Interviewer: How does a nanobody grip helices where nonpolar side chains lie among charged ones? The target is a helix-turn-helix domain-containing protein from Desulfovibrionaceae.

Target: NMRAGTVKQCLFGSALVNIRESLQISQYQLAKRTGIAEEYLNKLENSKREPKARMIIRLGRGLGVSPGDLLNEMDRLMRLEEDE

Starting nanobody, numbered sequentially: EVQLVESGGGVVQPGGSLRLSCAASGFSIRHRILYWYRQAAGIERELIARITRFGRTKYVDSVKGRFTISRDNSENTMYLQMNSLRAEDTGLYYCAAQGWSPGGSSSADYWGQGTLVTVSS

Here is the predicted structure of the unmutated complex.
Amino acid sequence: NMRAGTVKQCLFGSALVNIRESLQISQYQLAKRTGIAEEYLNKLENSKREPKARMIIRLGRGLGVSPGDLLNEMDRLMRLEEDE
Amino acid sequence: EVQLVESGGGVVQPGGSLRLSCAASGFSIRHRILYWYRQAAGIERELIARITRFGRTKYVDSVKGRFTISRDNSENTMYLQMNSLRAEDTGLYYCAAQGWSPGGSSSADYWGQGTLVTVSS
């Protein structure tokens, strides 16, 4: 990682945004569907929080995708950042 | 609606420079892999540069050292600085952003309309 200040930055937030925006679902709509506070979703997407497994499942259900889709996208982004 | 709009193309002499812009609307670029492609007449589009979320870049050999891809997430805009232009650089230049689809395929990308670059004396 080229940014030392972001060493622990979680790419889950990026994966969440990519999937949510691709499905054209707003943070507000996802918050309503999942019961998760919009403020907390914003923190997840800006990498201020790292979700536990149960939270990942809730997000997948709210988006209408597999929870595994979120993890697969995160993994893909991680590999791209590691690629030379 | 999701939209990418290129600008900055034009006619330039060999050895000249151009700066292309790609403005995004309807989504944030900050979380996405961004690409520049070009297409010469009668040829399939070729990827010429990409930039990751954290700014890691890759270029095809034919443009390496002459072109620089960059991003400004606060302006929701990507750029391509093209220096030392050659006749072979003539073509339509497209910006693209990685989309998402089940299975992780690159086929769900967003594309601009293209901007024409002509390098001629």

Designer: It has to cover nonpolar surface while giving polar groups partners in place of water. Every structure and binding effect here is computed, not measured.

Interviewer: What about S to K at position 28 and R to D at position 30, in the binder's CDR1?

Designer: Predicted binding is improved, so this variant becomes the parent, the base for further mutations. Position 30 loses its hydrogen bond to target N46, while position 28 still only grazes target E21. Binder Q98 gains hydrogen bonds to target N18 and E73, so the benefit may be indirect.

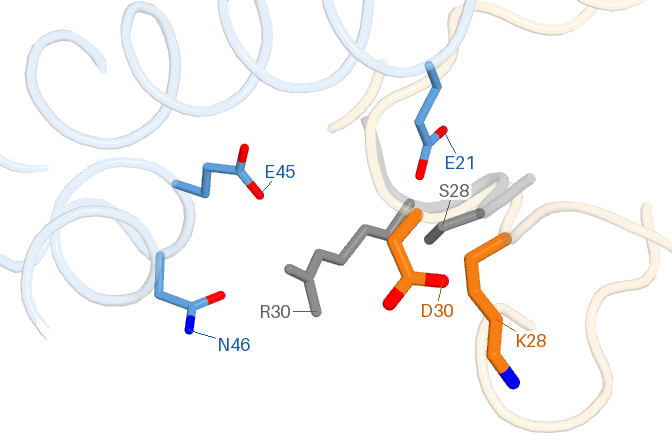
S to K at position 28 and R to D at position 30, with old side chains gray, new ones orange, and target E21, E45 and N46 blue. These views use one predicted model apiece and draw its polar contacts as dashes; only those that persist from model to model count as bonds in the text.

Interviewer: And D to S at position 30, with CDR3's Q to V at position 98 and W to Y at position 100?

Designer: Predicted binding is greatly reduced, with no reliable pose. Valine cannot make glutamine's side-chain hydrogen bonds, and tyrosine is smaller than the tryptophan lying against target I19, S22, L23, V65, D69 and E73. Either could matter.

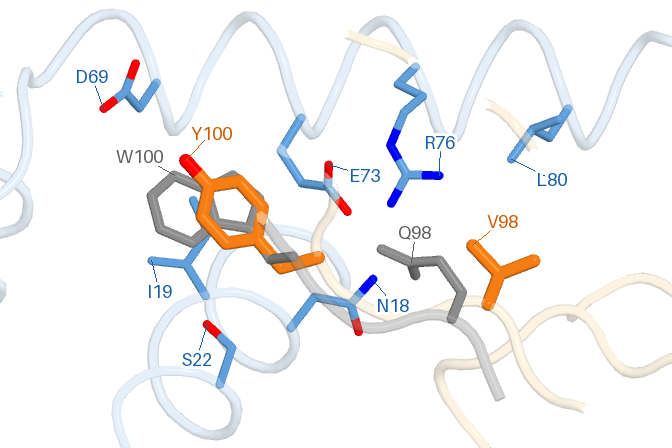
Q to V at position 98 and W to Y at position 100, with target N18, I19 and E73.

Interviewer: R to N at position 53 in CDR2, W to R at position 100, and G to Y at position 104?

Designer: These are predicted to destabilize the complex severely, leaving its arrangement uncertain. In the parent, R53's backbone bonds to target E81, and G104 has no lasting contact. Putting a charge where tryptophan covers nonpolar surface is a plausible cause.

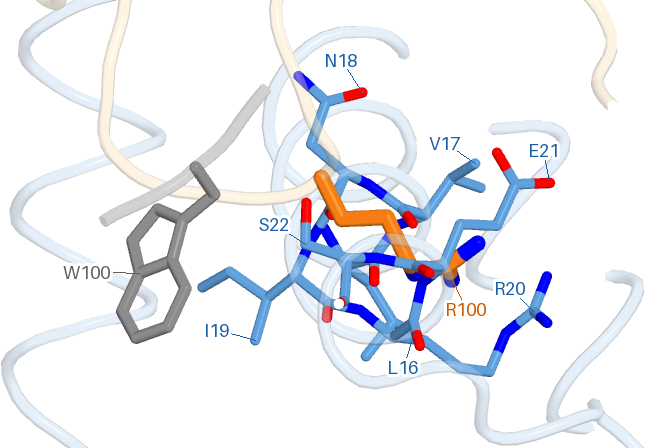
W to R at position 100, overlaid on the parent's pose near target I19 and S22.

Interviewer: Suppose W to R at position 100 comes with Y to K at position 110?

Designer: Predicted binding again drops steeply, without a dependable pose. Binder Y110 only brushes target S22, so I suspect the lost tryptophan.

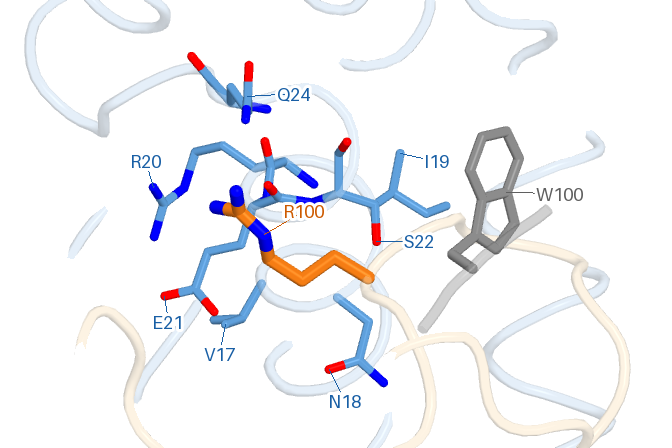
W to R at position 100, superimposed on the parent's pose beside target N18 and S22.

Interviewer: T to D at position 52, R to K at position 53, and Y to M at position 110?

Designer: Modelled binding is much reduced, and placement is unclear. Binder T52 packs against target L80 and hydrogen-bonds to E81, a carboxylate that aspartate might repel.

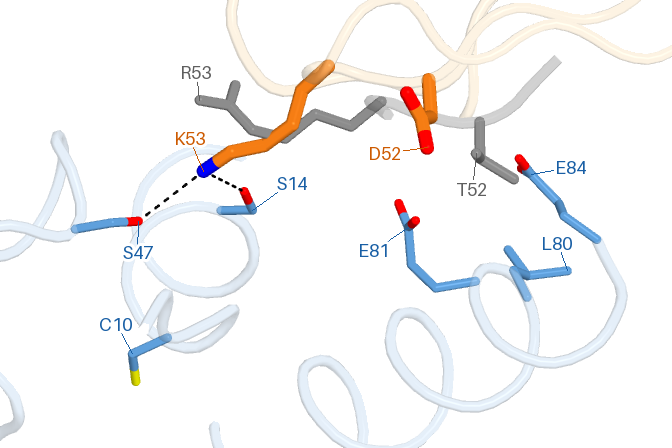
T to D at position 52 and R to K at position 53, with target S14, L80 and E81.

Interviewer: What of T to N at position 52 with Y to T at position 110?

Designer: Predicted binding is reduced. Asparagine keeps the bond to target E81 but loses the L80 packing, perhaps for want of threonine's methyl group. Position 110 leaves target S22, and binder H31, R53 and F54 lose hydrogen bonds, although others form.

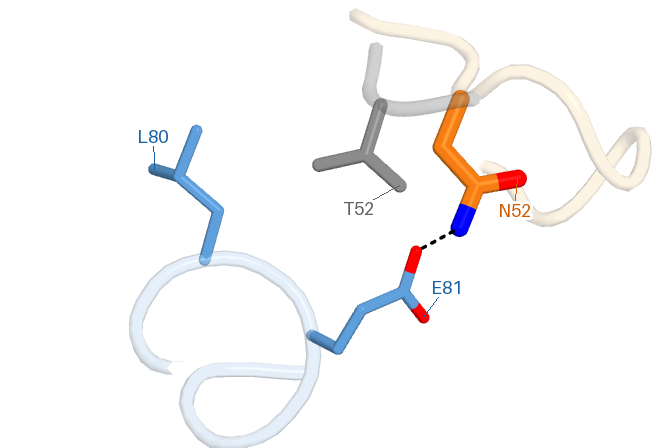
T to N at position 52, beside target L80 and E81.

Interviewer: In CDR3, Q to W at position 98, S to A at position 101, and D to Y at position 109?

Designer: Together they are predicted to stabilize the complex, and all carry forward. Tryptophan gives up the hydrogen bonds to target N18 and E73 but still rests against R76, and its broad ring may suit that arginine. The other positions make no persistent contact, so credit stays unassigned.

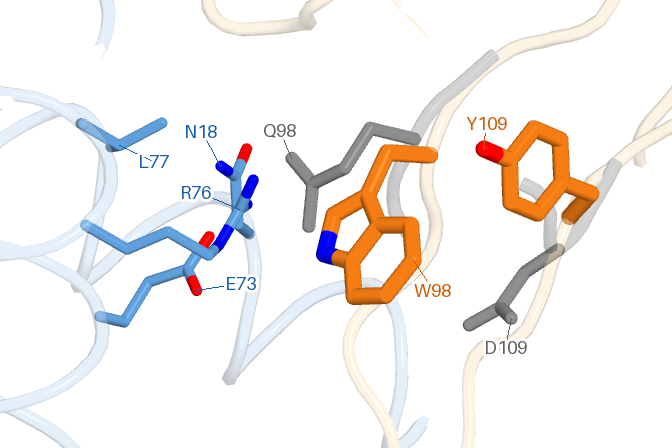
Q to W at position 98 and D to Y at position 109, with target E73 and R76.

Interviewer: F to V at position 54 and G to S at position 99?

Designer: Expected binding falls sharply. Binder F54 contacts target M2, C10, L11 and E81, whereas valine scarcely reaches E81. Position 99 skims target S22 either way, which points toward the missing ring.

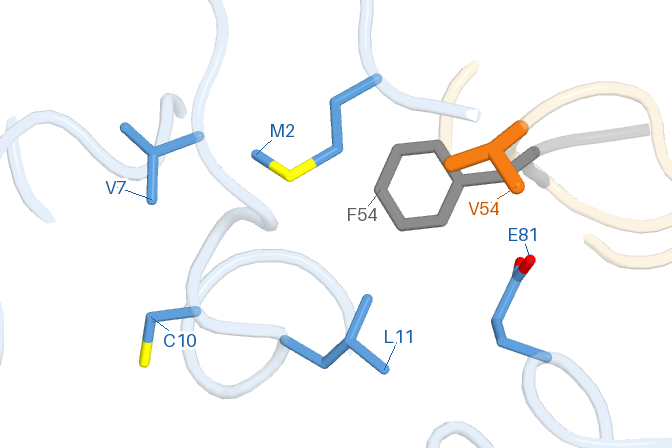
F to V at position 54, with target M2, C10, L11 and E81.

Interviewer: W to P at position 98 and W to Y at position 100?

Designer: The prediction is strong destabilization, with no trustworthy pose. Proline removes the indole against target R76 and restricts the backbone, possibly disturbing position 100 just as its side chain shrinks.

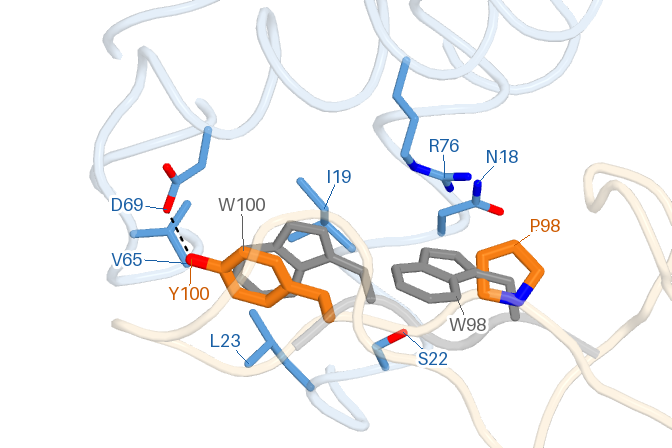
W to P at position 98 and W to Y at position 100, with target I19, V65 and R76.

Interviewer: H to L at position 31 and W to Q at position 100?

Designer: Predicted binding is greatly reduced, and the pose is unresolved. Leucine cannot reproduce histidine's hydrogen bond to target S14, and glutamine lacks an aromatic face. Both may contribute.

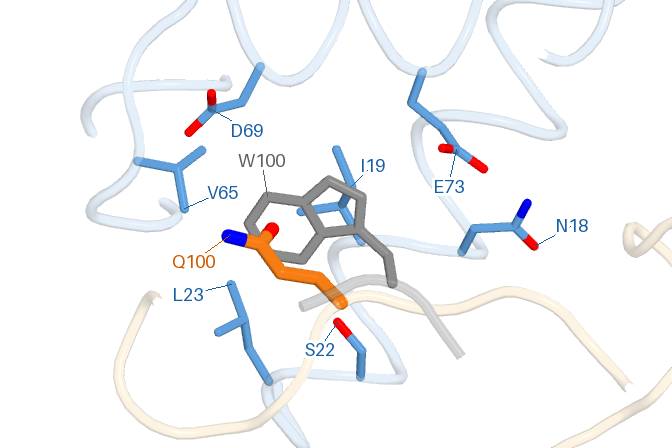
W to Q at position 100, with target I19, L23 and V65.

Interviewer: R to V at position 32, R to Y at position 53, and R to M at position 56?

Designer: Computed binding is far weaker, with no convincing placement. In the parent, R32 forms a salt bridge with target E21, R53 bonds to target S14 and the C10 backbone, and R56 to the backbone of target E81. Removing these donors near acidic residues probably costs complementarity.

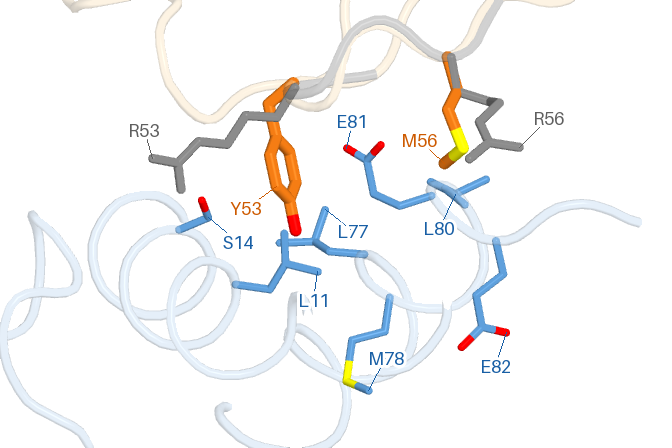
R to Y at position 53 and R to M at position 56, overlaid on the parent's pose near target S14 and E81.

Interviewer: W to N at position 100, alone?

Designer: That is predicted to destabilize the complex greatly, leaving no credible pose. This isolates the tryptophan: small, polar asparagine presumably cannot cover target I19, L23 and V65.

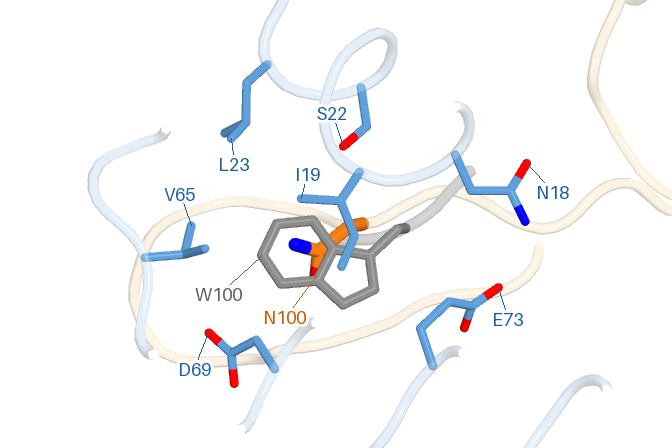
W to N at position 100, with target I19, L23 and V65.

Interviewer: R to K at position 50 and R to S at position 56?

Designer: Predicted binding is sharply reduced. Lysine gains a hydrogen bond to the backbone of target L80, but serine loses arginine's packing and bond at target E81. Binder I33, T52 and F54 also shed packing, suggesting a wider disturbance.

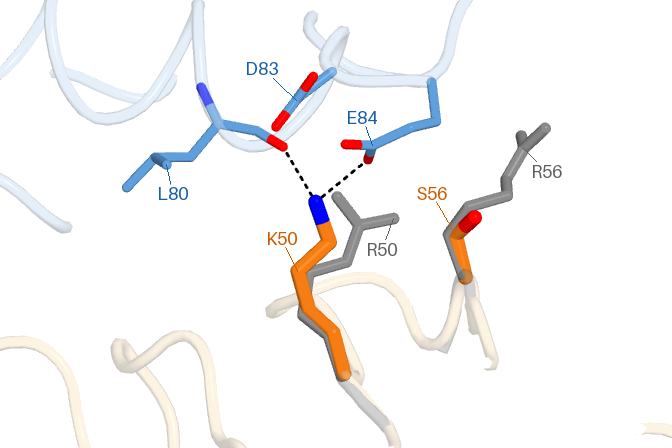
R to K at position 50 and R to S at position 56, with the parent overlaid on the new pose near target L80, D83 and E84.

Interviewer: R to K at position 53 with W to Y at position 100?

Designer: Predicted binding is reduced, though a pose survives. Lysine keeps the bonds to target S14 and E81 but loses C10. Tyrosine retains target I19, L23 and V65 and bonds to D69, but stops packing against S22 and E73. It seems a partial substitute, so accompanying mutations probably contribute to its earlier, larger losses.

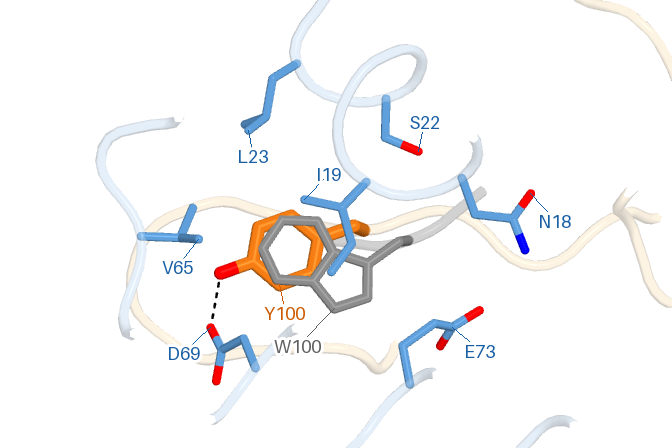
W to Y at position 100, with target S22, D69 and E73.

Interviewer: I to F at position 29, in CDR1?

Designer: Predicted binding is improved, giving a new parent. Neither side chain steadily touches the target, but neighboring K28 gains packing against target V17 and a backbone hydrogen bond to E21. The ring may reposition the loop, outweighing K28's approach to the like-charged target R20 and binder W100's lost contact with target L23.

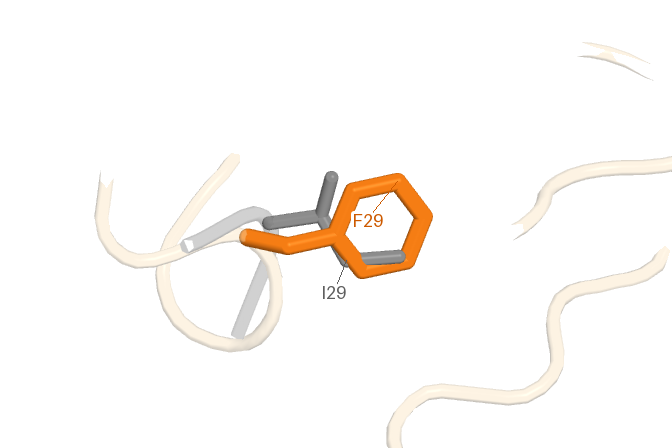
I to F at position 29, with no target residue near enough to draw.

Interviewer: F to I at position 54?

Designer: Modelled binding is greatly reduced. Isoleucine keeps the contacts with target E81 but loses M2, V7, C10 and L11. Being nonpolar is apparently insufficient without the ring's reach.

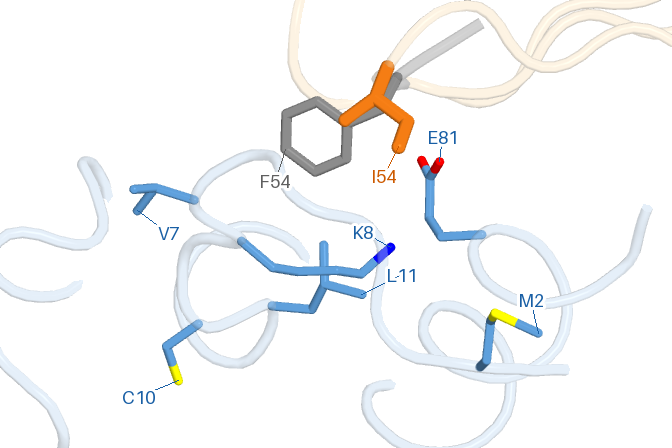
F to I at position 54, with target M2, V7, C10 and L11.

Interviewer: W to R at position 98 and G to P at position 99?

Designer: The pair is predicted to destabilize the complex. Tryptophan here bonds to target E73 and packs against E73 and R76, while arginine holds neither, perhaps repelled by R76. Proline may also alter the loop, since binder W100 loses packing against target N18 and S22, though its backbone gains a bond to S22.

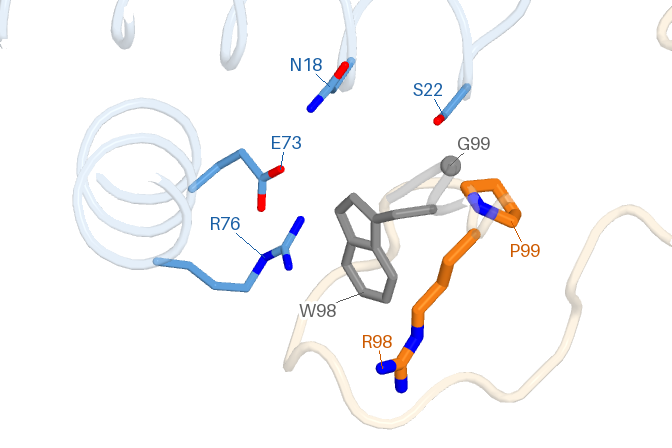
W to R at position 98 and G to P at position 99, with target S22, E73 and R76.

Interviewer: Which design is best overall?

Designer: The variant carrying K28, F29, D30, W98, A101 and Y109. Its predicted binding is greatly improved over the start, with moderate confidence in the interface.

Final nanobody: EVQLVESGGGVVQPGGSLRLSCAASGFKFDHRILYWYRQAAGIERELIARITRFGRTKYVDSVKGRFTISRDNSENTMYLQMNSLRAEDTGLYYCAAWGWAPGGSSSAYYWGQGTLVTVSS

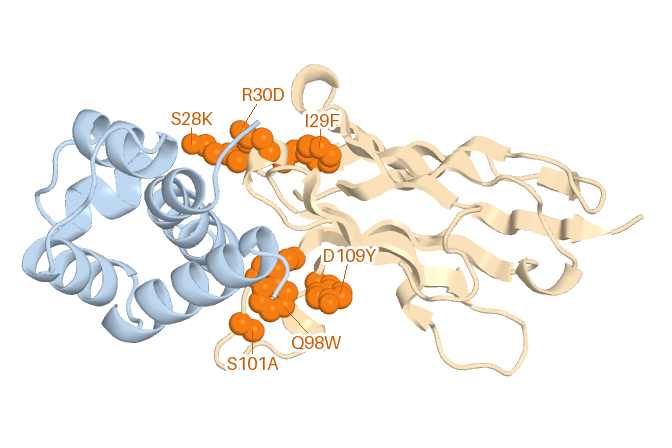
The final complex, with the target pale blue, the binder pale orange and mutated side chains as orange spheres.

Interviewer: What does this target want from a binder?

Designer: The predictions favor large aromatic anchors: binder W100 against target I19 and V65, and binder F54 against target M2, V7, C10 and L11. They also favor binder F29, apparently as loop support. Evidence from combined mutations is less direct, but supports binder W98 beside target R76, binder H31 and R53 bonding to target S14, binder R32 pairing with target E21, and binder T52 and R56 holding target E81. They argue against shrinking either anchor, stripping away those arginines, or placing an acid beside target E81.